The target was a polyketide cyclase from Streptomyces.

Target sequence: MSDERFEVAREIAAPPARVFALLTDPRGHVSIDSSGMLQSADGERVAKAGDSFVVHMDREALNDRPMGRYDVTVVITAYDEDALIEWTPVSPELKPDIDHRYGYVLRATPTGTHVTSYYDWSQIHERYRAAGIFPILQESALRATLGILARTVENPA

Starting minibinder: MSAIEEIKKLIKGFKPEEMDTKERYKRVLIMIDLLGEAMEKNEDPEDIKEAKKELREIMKYLIVF

All structures and binding effects described here were computed rather than measured, and the predictions may be mistaken.

## Mutant 1

R24Q+E57G was predicted to diminish binding relative to the starting design, which remained the template. Binder R24 had hydrogen-bonded to the backbone of target R69, whereas the shorter glutamine only grazed target M67. Binder E57 had formed a salt bridge with target R59, to which glycine offered only a backbone hydrogen bond. Either loss could have contributed.

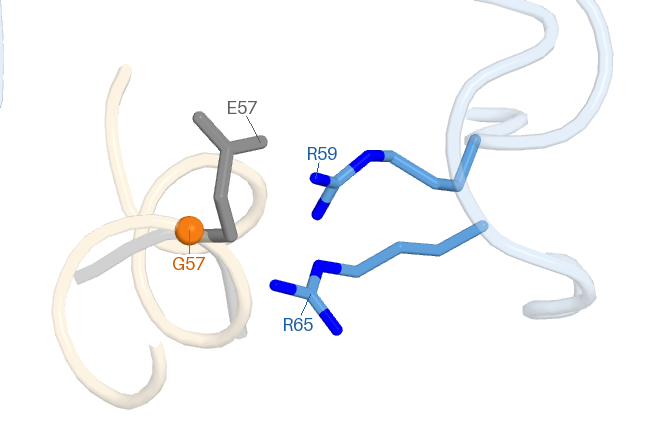
E57G beside target R59 and R65, with the old side chain in gray, the new in orange and target residues in blue. Dashes in these pictures mark polar contacts in a single prediction; the discussion ignores those that don't recur across predictions.

## Mutant 2

Y25L+I32V+K60G was strongly disfavored by the calculation. The ring of binder Y25 had rested against target S91, E93 and L94, but leucine reached only E93. Binder V32 still met target Y128 and added R127. Binder K60 had scarcely engaged the target, although a flexible glycine there may have destabilized helix 3.

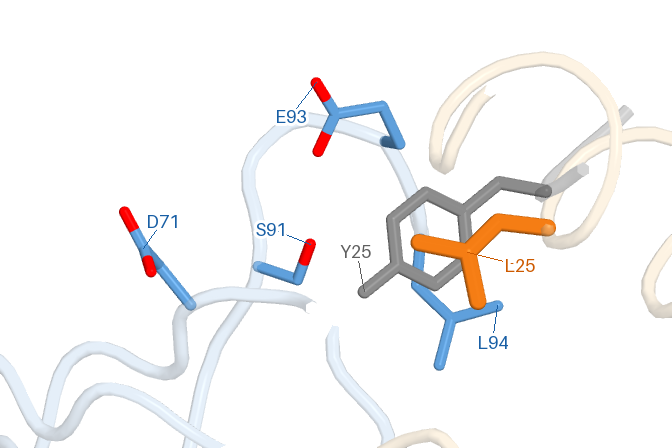
Y25L with target D71, S91, E93 and L94.

## Mutant 3

Y25L+F65Q came out behind in the prediction. Binder F65 had occupied a largely hydrophobic pocket formed by target H29, L38, F53, V55, V74 and W87. The polar glutamine lay instead against target Y102, L142 and T145, and its hydrogen bond to T145 probably compensated poorly. Binder L25 again missed target S91.

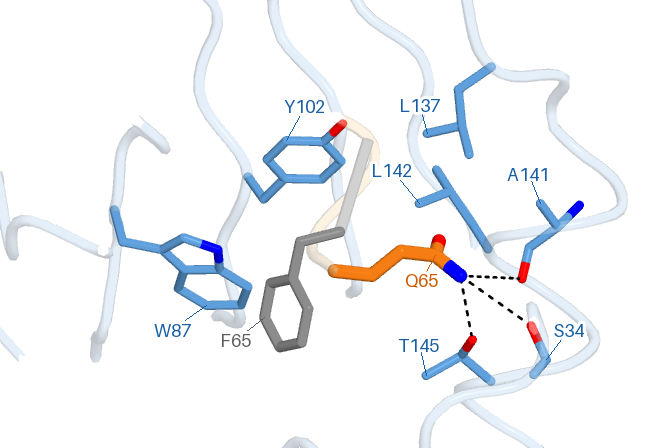
F65Q, with the old binder overlaid on the new pose, near target W87, Y102, L142 and T145.

## Mutant 4

D33W+Y61D was predicted to be highly deleterious. Binder D33 gave up its salt bridge with target R127, and tryptophan found no stable contact. Binder D61 gained a salt bridge with target R59 but lacked the tyrosine's backbone hydrogen bond to target Y70. The new charge pair apparently could not offset these losses.

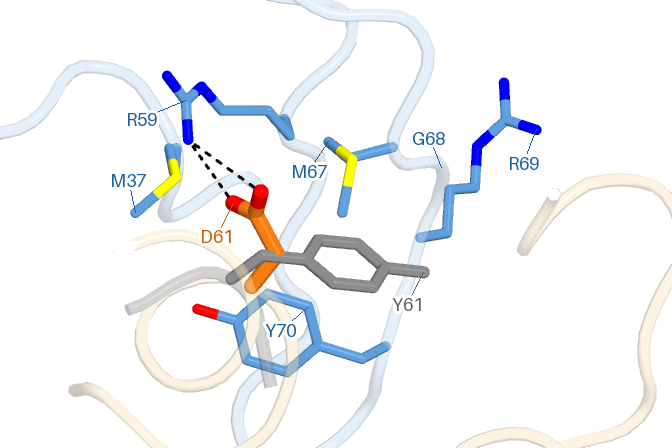
Y61D with target R59, M67 and Y70.

## Mutant 5

The calculation heavily disfavored R56L+Y61K+F65Y. Leucine could not reproduce the hydrogen bond from binder R56 to the backbone of target I133, and binder K61 brought a presumably repulsive positive charge near target R59 and R65. Binder Y65 stayed in the pocket and hydrogen-bonded to target H29, but its own effect could not be separated.

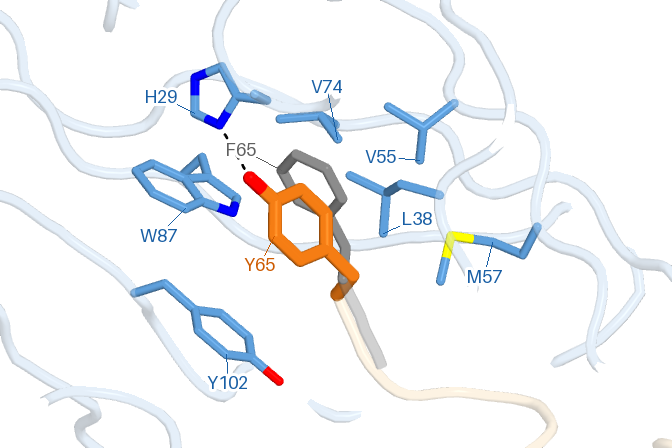
F65Y among target H29, L38, V74 and W87.

## Mutant 6

L29V+V64A was predicted to diminish binding sharply. Binder L29 had nestled among target L94, R127 and Y128, where valine made only glancing contact. Alanine lost both the contact of binder V64 with target I136 and its backbone hydrogen bond to target Y70. The smaller side chains probably left these sites underfilled.

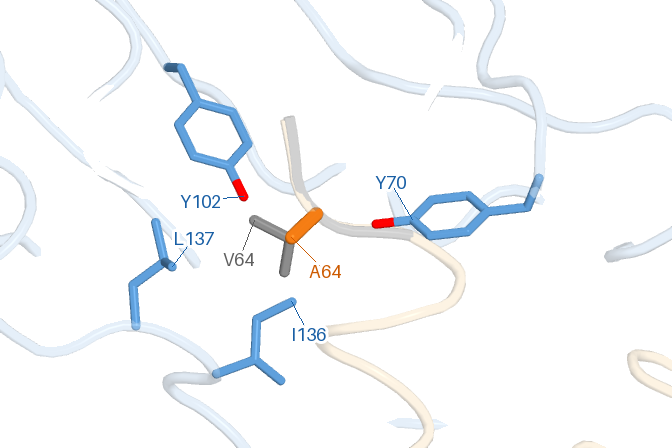
V64A with target Y70, Y102, I136 and L137.

## Mutant 7

R56H+M59V+Y61V came out far behind in the prediction. Binder H56 hydrogen-bonded to the target backbone at P135 and I136 instead of I133. Both new valines retained nonpolar contacts, but binder K52 lost target I133, and binder V64 lost its bond to target Y70. Valine's low helix propensity may also have strained helix 3.

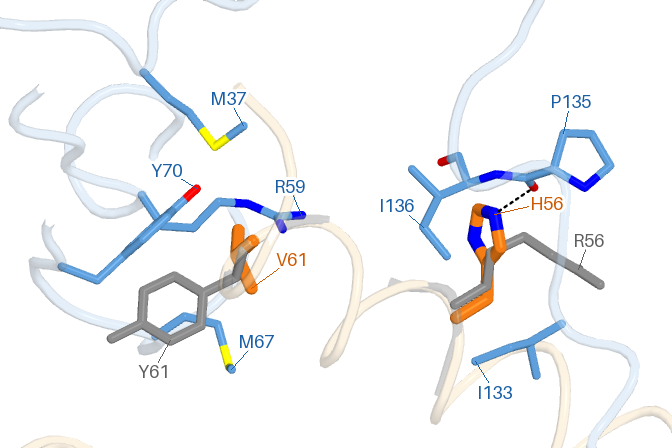
Y61V and R56H with target R59, Y70, I133, P135 and I136.

## Mutant 8

L62M+V64T was predicted to be roughly neutral and was not retained. Binder position 62 only skimmed the target with either side chain. Threonine, similar in shape to valine, preserved the backbone hydrogen bond from binder position 64 to target Y70, although contact with target I136 lapsed.

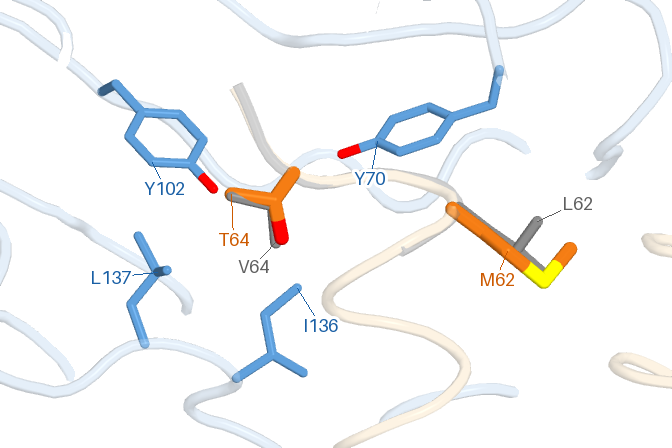
V64T and L62M with target Y70, Y102 and I136.

## Mutant 9

T21Q+F65Y was predicted to boost binding and became the template. Binder T21 had touched target E93; the longer glutamine lay against target Y70 and hydrogen-bonded to the D71 backbone. Binder Y65 kept most of the pocket contacts, adding a hydrogen bond to target H29 and a backbone bond to target Y102. A hydroxyl-bearing ring plausibly suited this histidine-lined pocket, although neither mutation was tested alone.

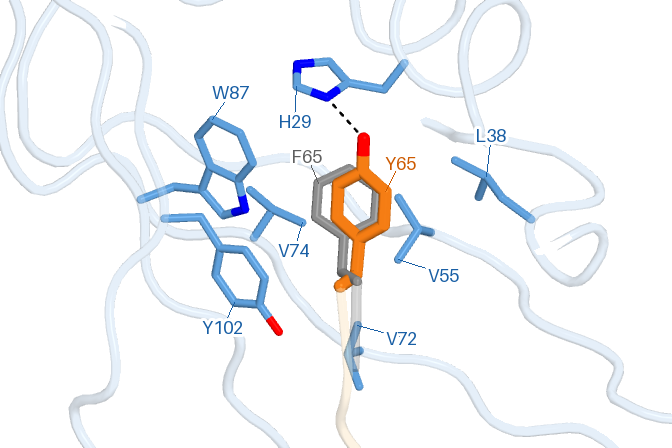
F65Y among target H29, V55, W87 and Y102.

## Mutant 10

Against the new template, R24F+K52Y was predicted to be severely deleterious. Binder R24 had hydrogen-bonded to the target backbone at M67 and R69, whereas phenylalanine could only lean on M67. Binder Q21 and V64 also lost their bonds to target D71 and Y70, respectively. Binder Y52 met target G132 and I133 as lysine had, making the missing hydrogen bonds the likelier explanation.

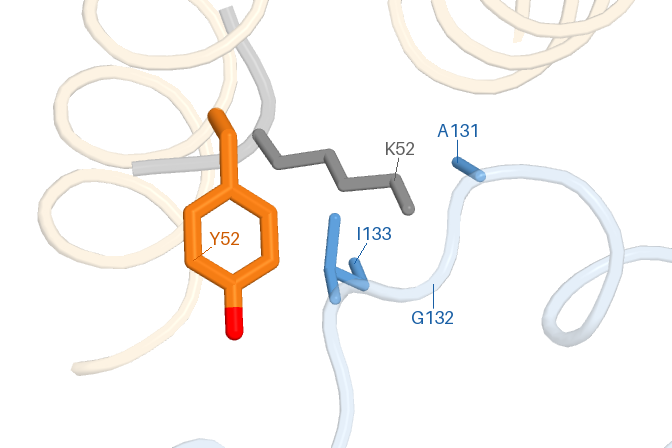
K52Y with target A131, G132 and I133.

## Mutant 11

G36A+I63V+V64T was favored by the calculation, and all three mutations entered the template. Binder A36 placed a methyl group against target A130 and may have steadied helix 2. Binder V63 kept target I98 but released L94. Binder T64 retained the valine's contacts and added a side-chain hydrogen bond to target Y70, while binder M59 settled against target I133 and F134. The gain could not be assigned to one mutation.

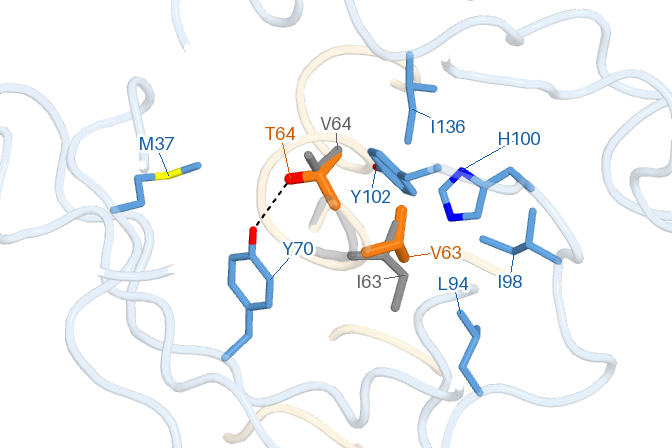
V64T and I63V with target Y70, L94, I98 and I136.

## Mutant 12

Y25F+L55I+Y65V fell behind this template in the prediction. Binder F25 and I55 preserved their predecessors' contacts. Binder V65, however, reached only target V55 and V74, losing H29, W87 and the rest of the tyrosine's partners. Valine was probably too small for the pocket.

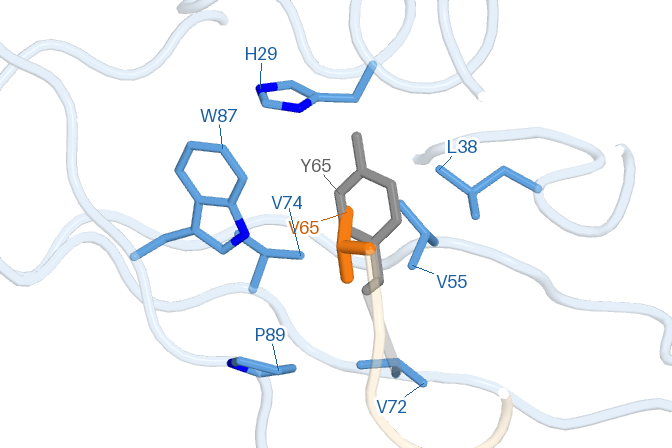
Y65V among target H29, V55, V74 and W87.

## Mutant 13

M39R+R56Q came out about level in the prediction, leaving the template unchanged. Binder R39 stayed against target A131 and hydrogen-bonded to the A130 backbone. Binder Q56 lost target I136 but kept the bond to the I133 backbone and added one to that of P135. Hydrogen bonding to I133 may thus have mattered more than positive charge.

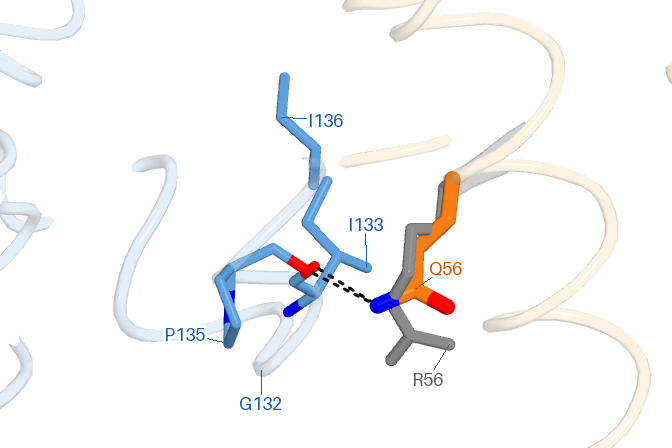
R56Q with target G132, I133, P135 and I136.

## Mutant 14

Y61K+L62M was predicted to diminish binding. Binder Y61 had lain against target M37, R59 and M67 and hydrogen-bonded to R59. Lysine kept only the R59 contact, bringing like charges together. Because binder M62 remained peripheral, as in the neutral mutant 8, the lysine was the more probable cause.

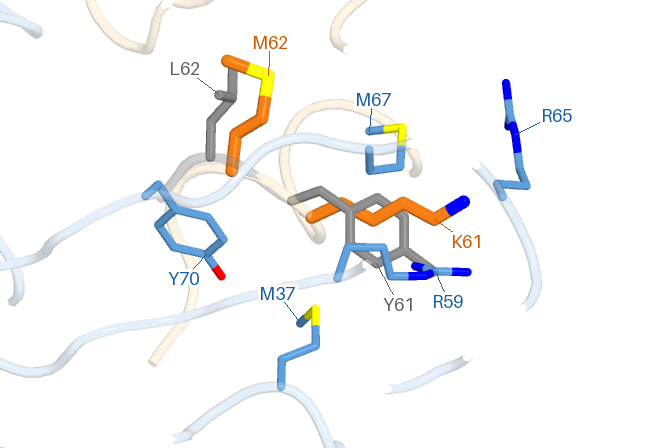
Y61K and L62M with target M37, R59, M67 and Y70.

## Mutant 15

The calculation disfavored V63S+Y65R. Binder S63 lost the nonpolar contact with target I98. The arginine at binder position 65 kept none of the tyrosine's firm contacts, consistent with the cost of burying a charge in a hydrophobic pocket. Binder T64 also lost its backbone bond to target Y70.

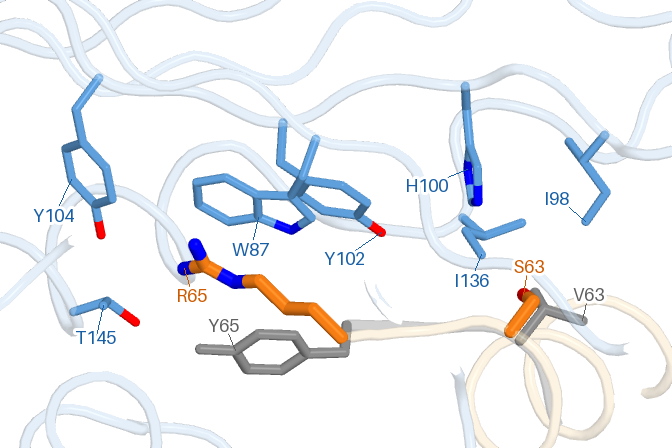
Y65R and V63S with target W87, I98, Y102 and I136.

## Mutant 16

P16F+A36F+Y61W was predicted to diminish binding greatly. Both phenylalanines kept the earlier contacts, but binder W61 lost target M37 and the hydrogen bond to target R59. It gained a backbone bond to target Y70, while binder T64 lost its hold on target Y70 and I136. The added bulk may have displaced the binder's C-terminus.

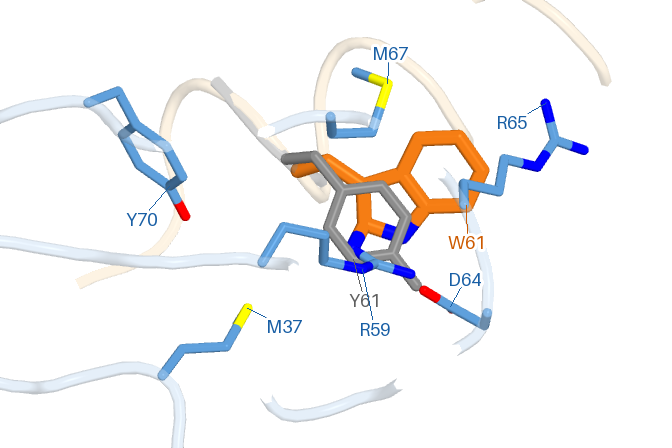
Y61W with target M37, R59, M67 and Y70.

## Preferences of the target

The best design in the prediction was mutant 11, carrying T21Q+G36A+I63V+V64T+F65Y relative to the start.

Final sequence: MSAIEEIKKLIKGFKPEEMDQKERYKRVLIMIDLLAEAMEKNEDPEDIKEAKKELREIMKYLVTY

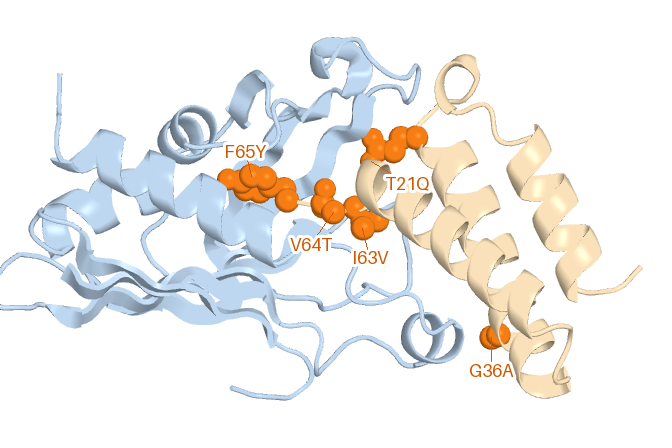
The final complex, with the target in pale blue, the binder in pale orange and side chains differing from the start as orange spheres.

Because mutations were always combined, preferences at single positions remained inferences. At the binder's C-terminus, the predictions favored an aromatic residue at 65, with tyrosine both filling the pocket and hydrogen-bonding to target H29. They also favored threonine at 64 beside target Y70, a nonpolar residue at 63 against target I98, and tyrosine at 61 against target R59.

Elsewhere, the favored designs presented hydrogen-bond donors to the target backbone from binder Q21, R24 and R56, with glutamine tolerated at 56. They paired binder D33 with target R127, covered target L94 with binder Y25 and L29, and set the small binder A36 against target A130. Binder positions 39 and 62 appeared tolerant. The calculations disfavored binders that placed a nonaromatic residue at 65, replaced Y61, shortened L29, put alanine at 64 or introduced glycine into helix 3.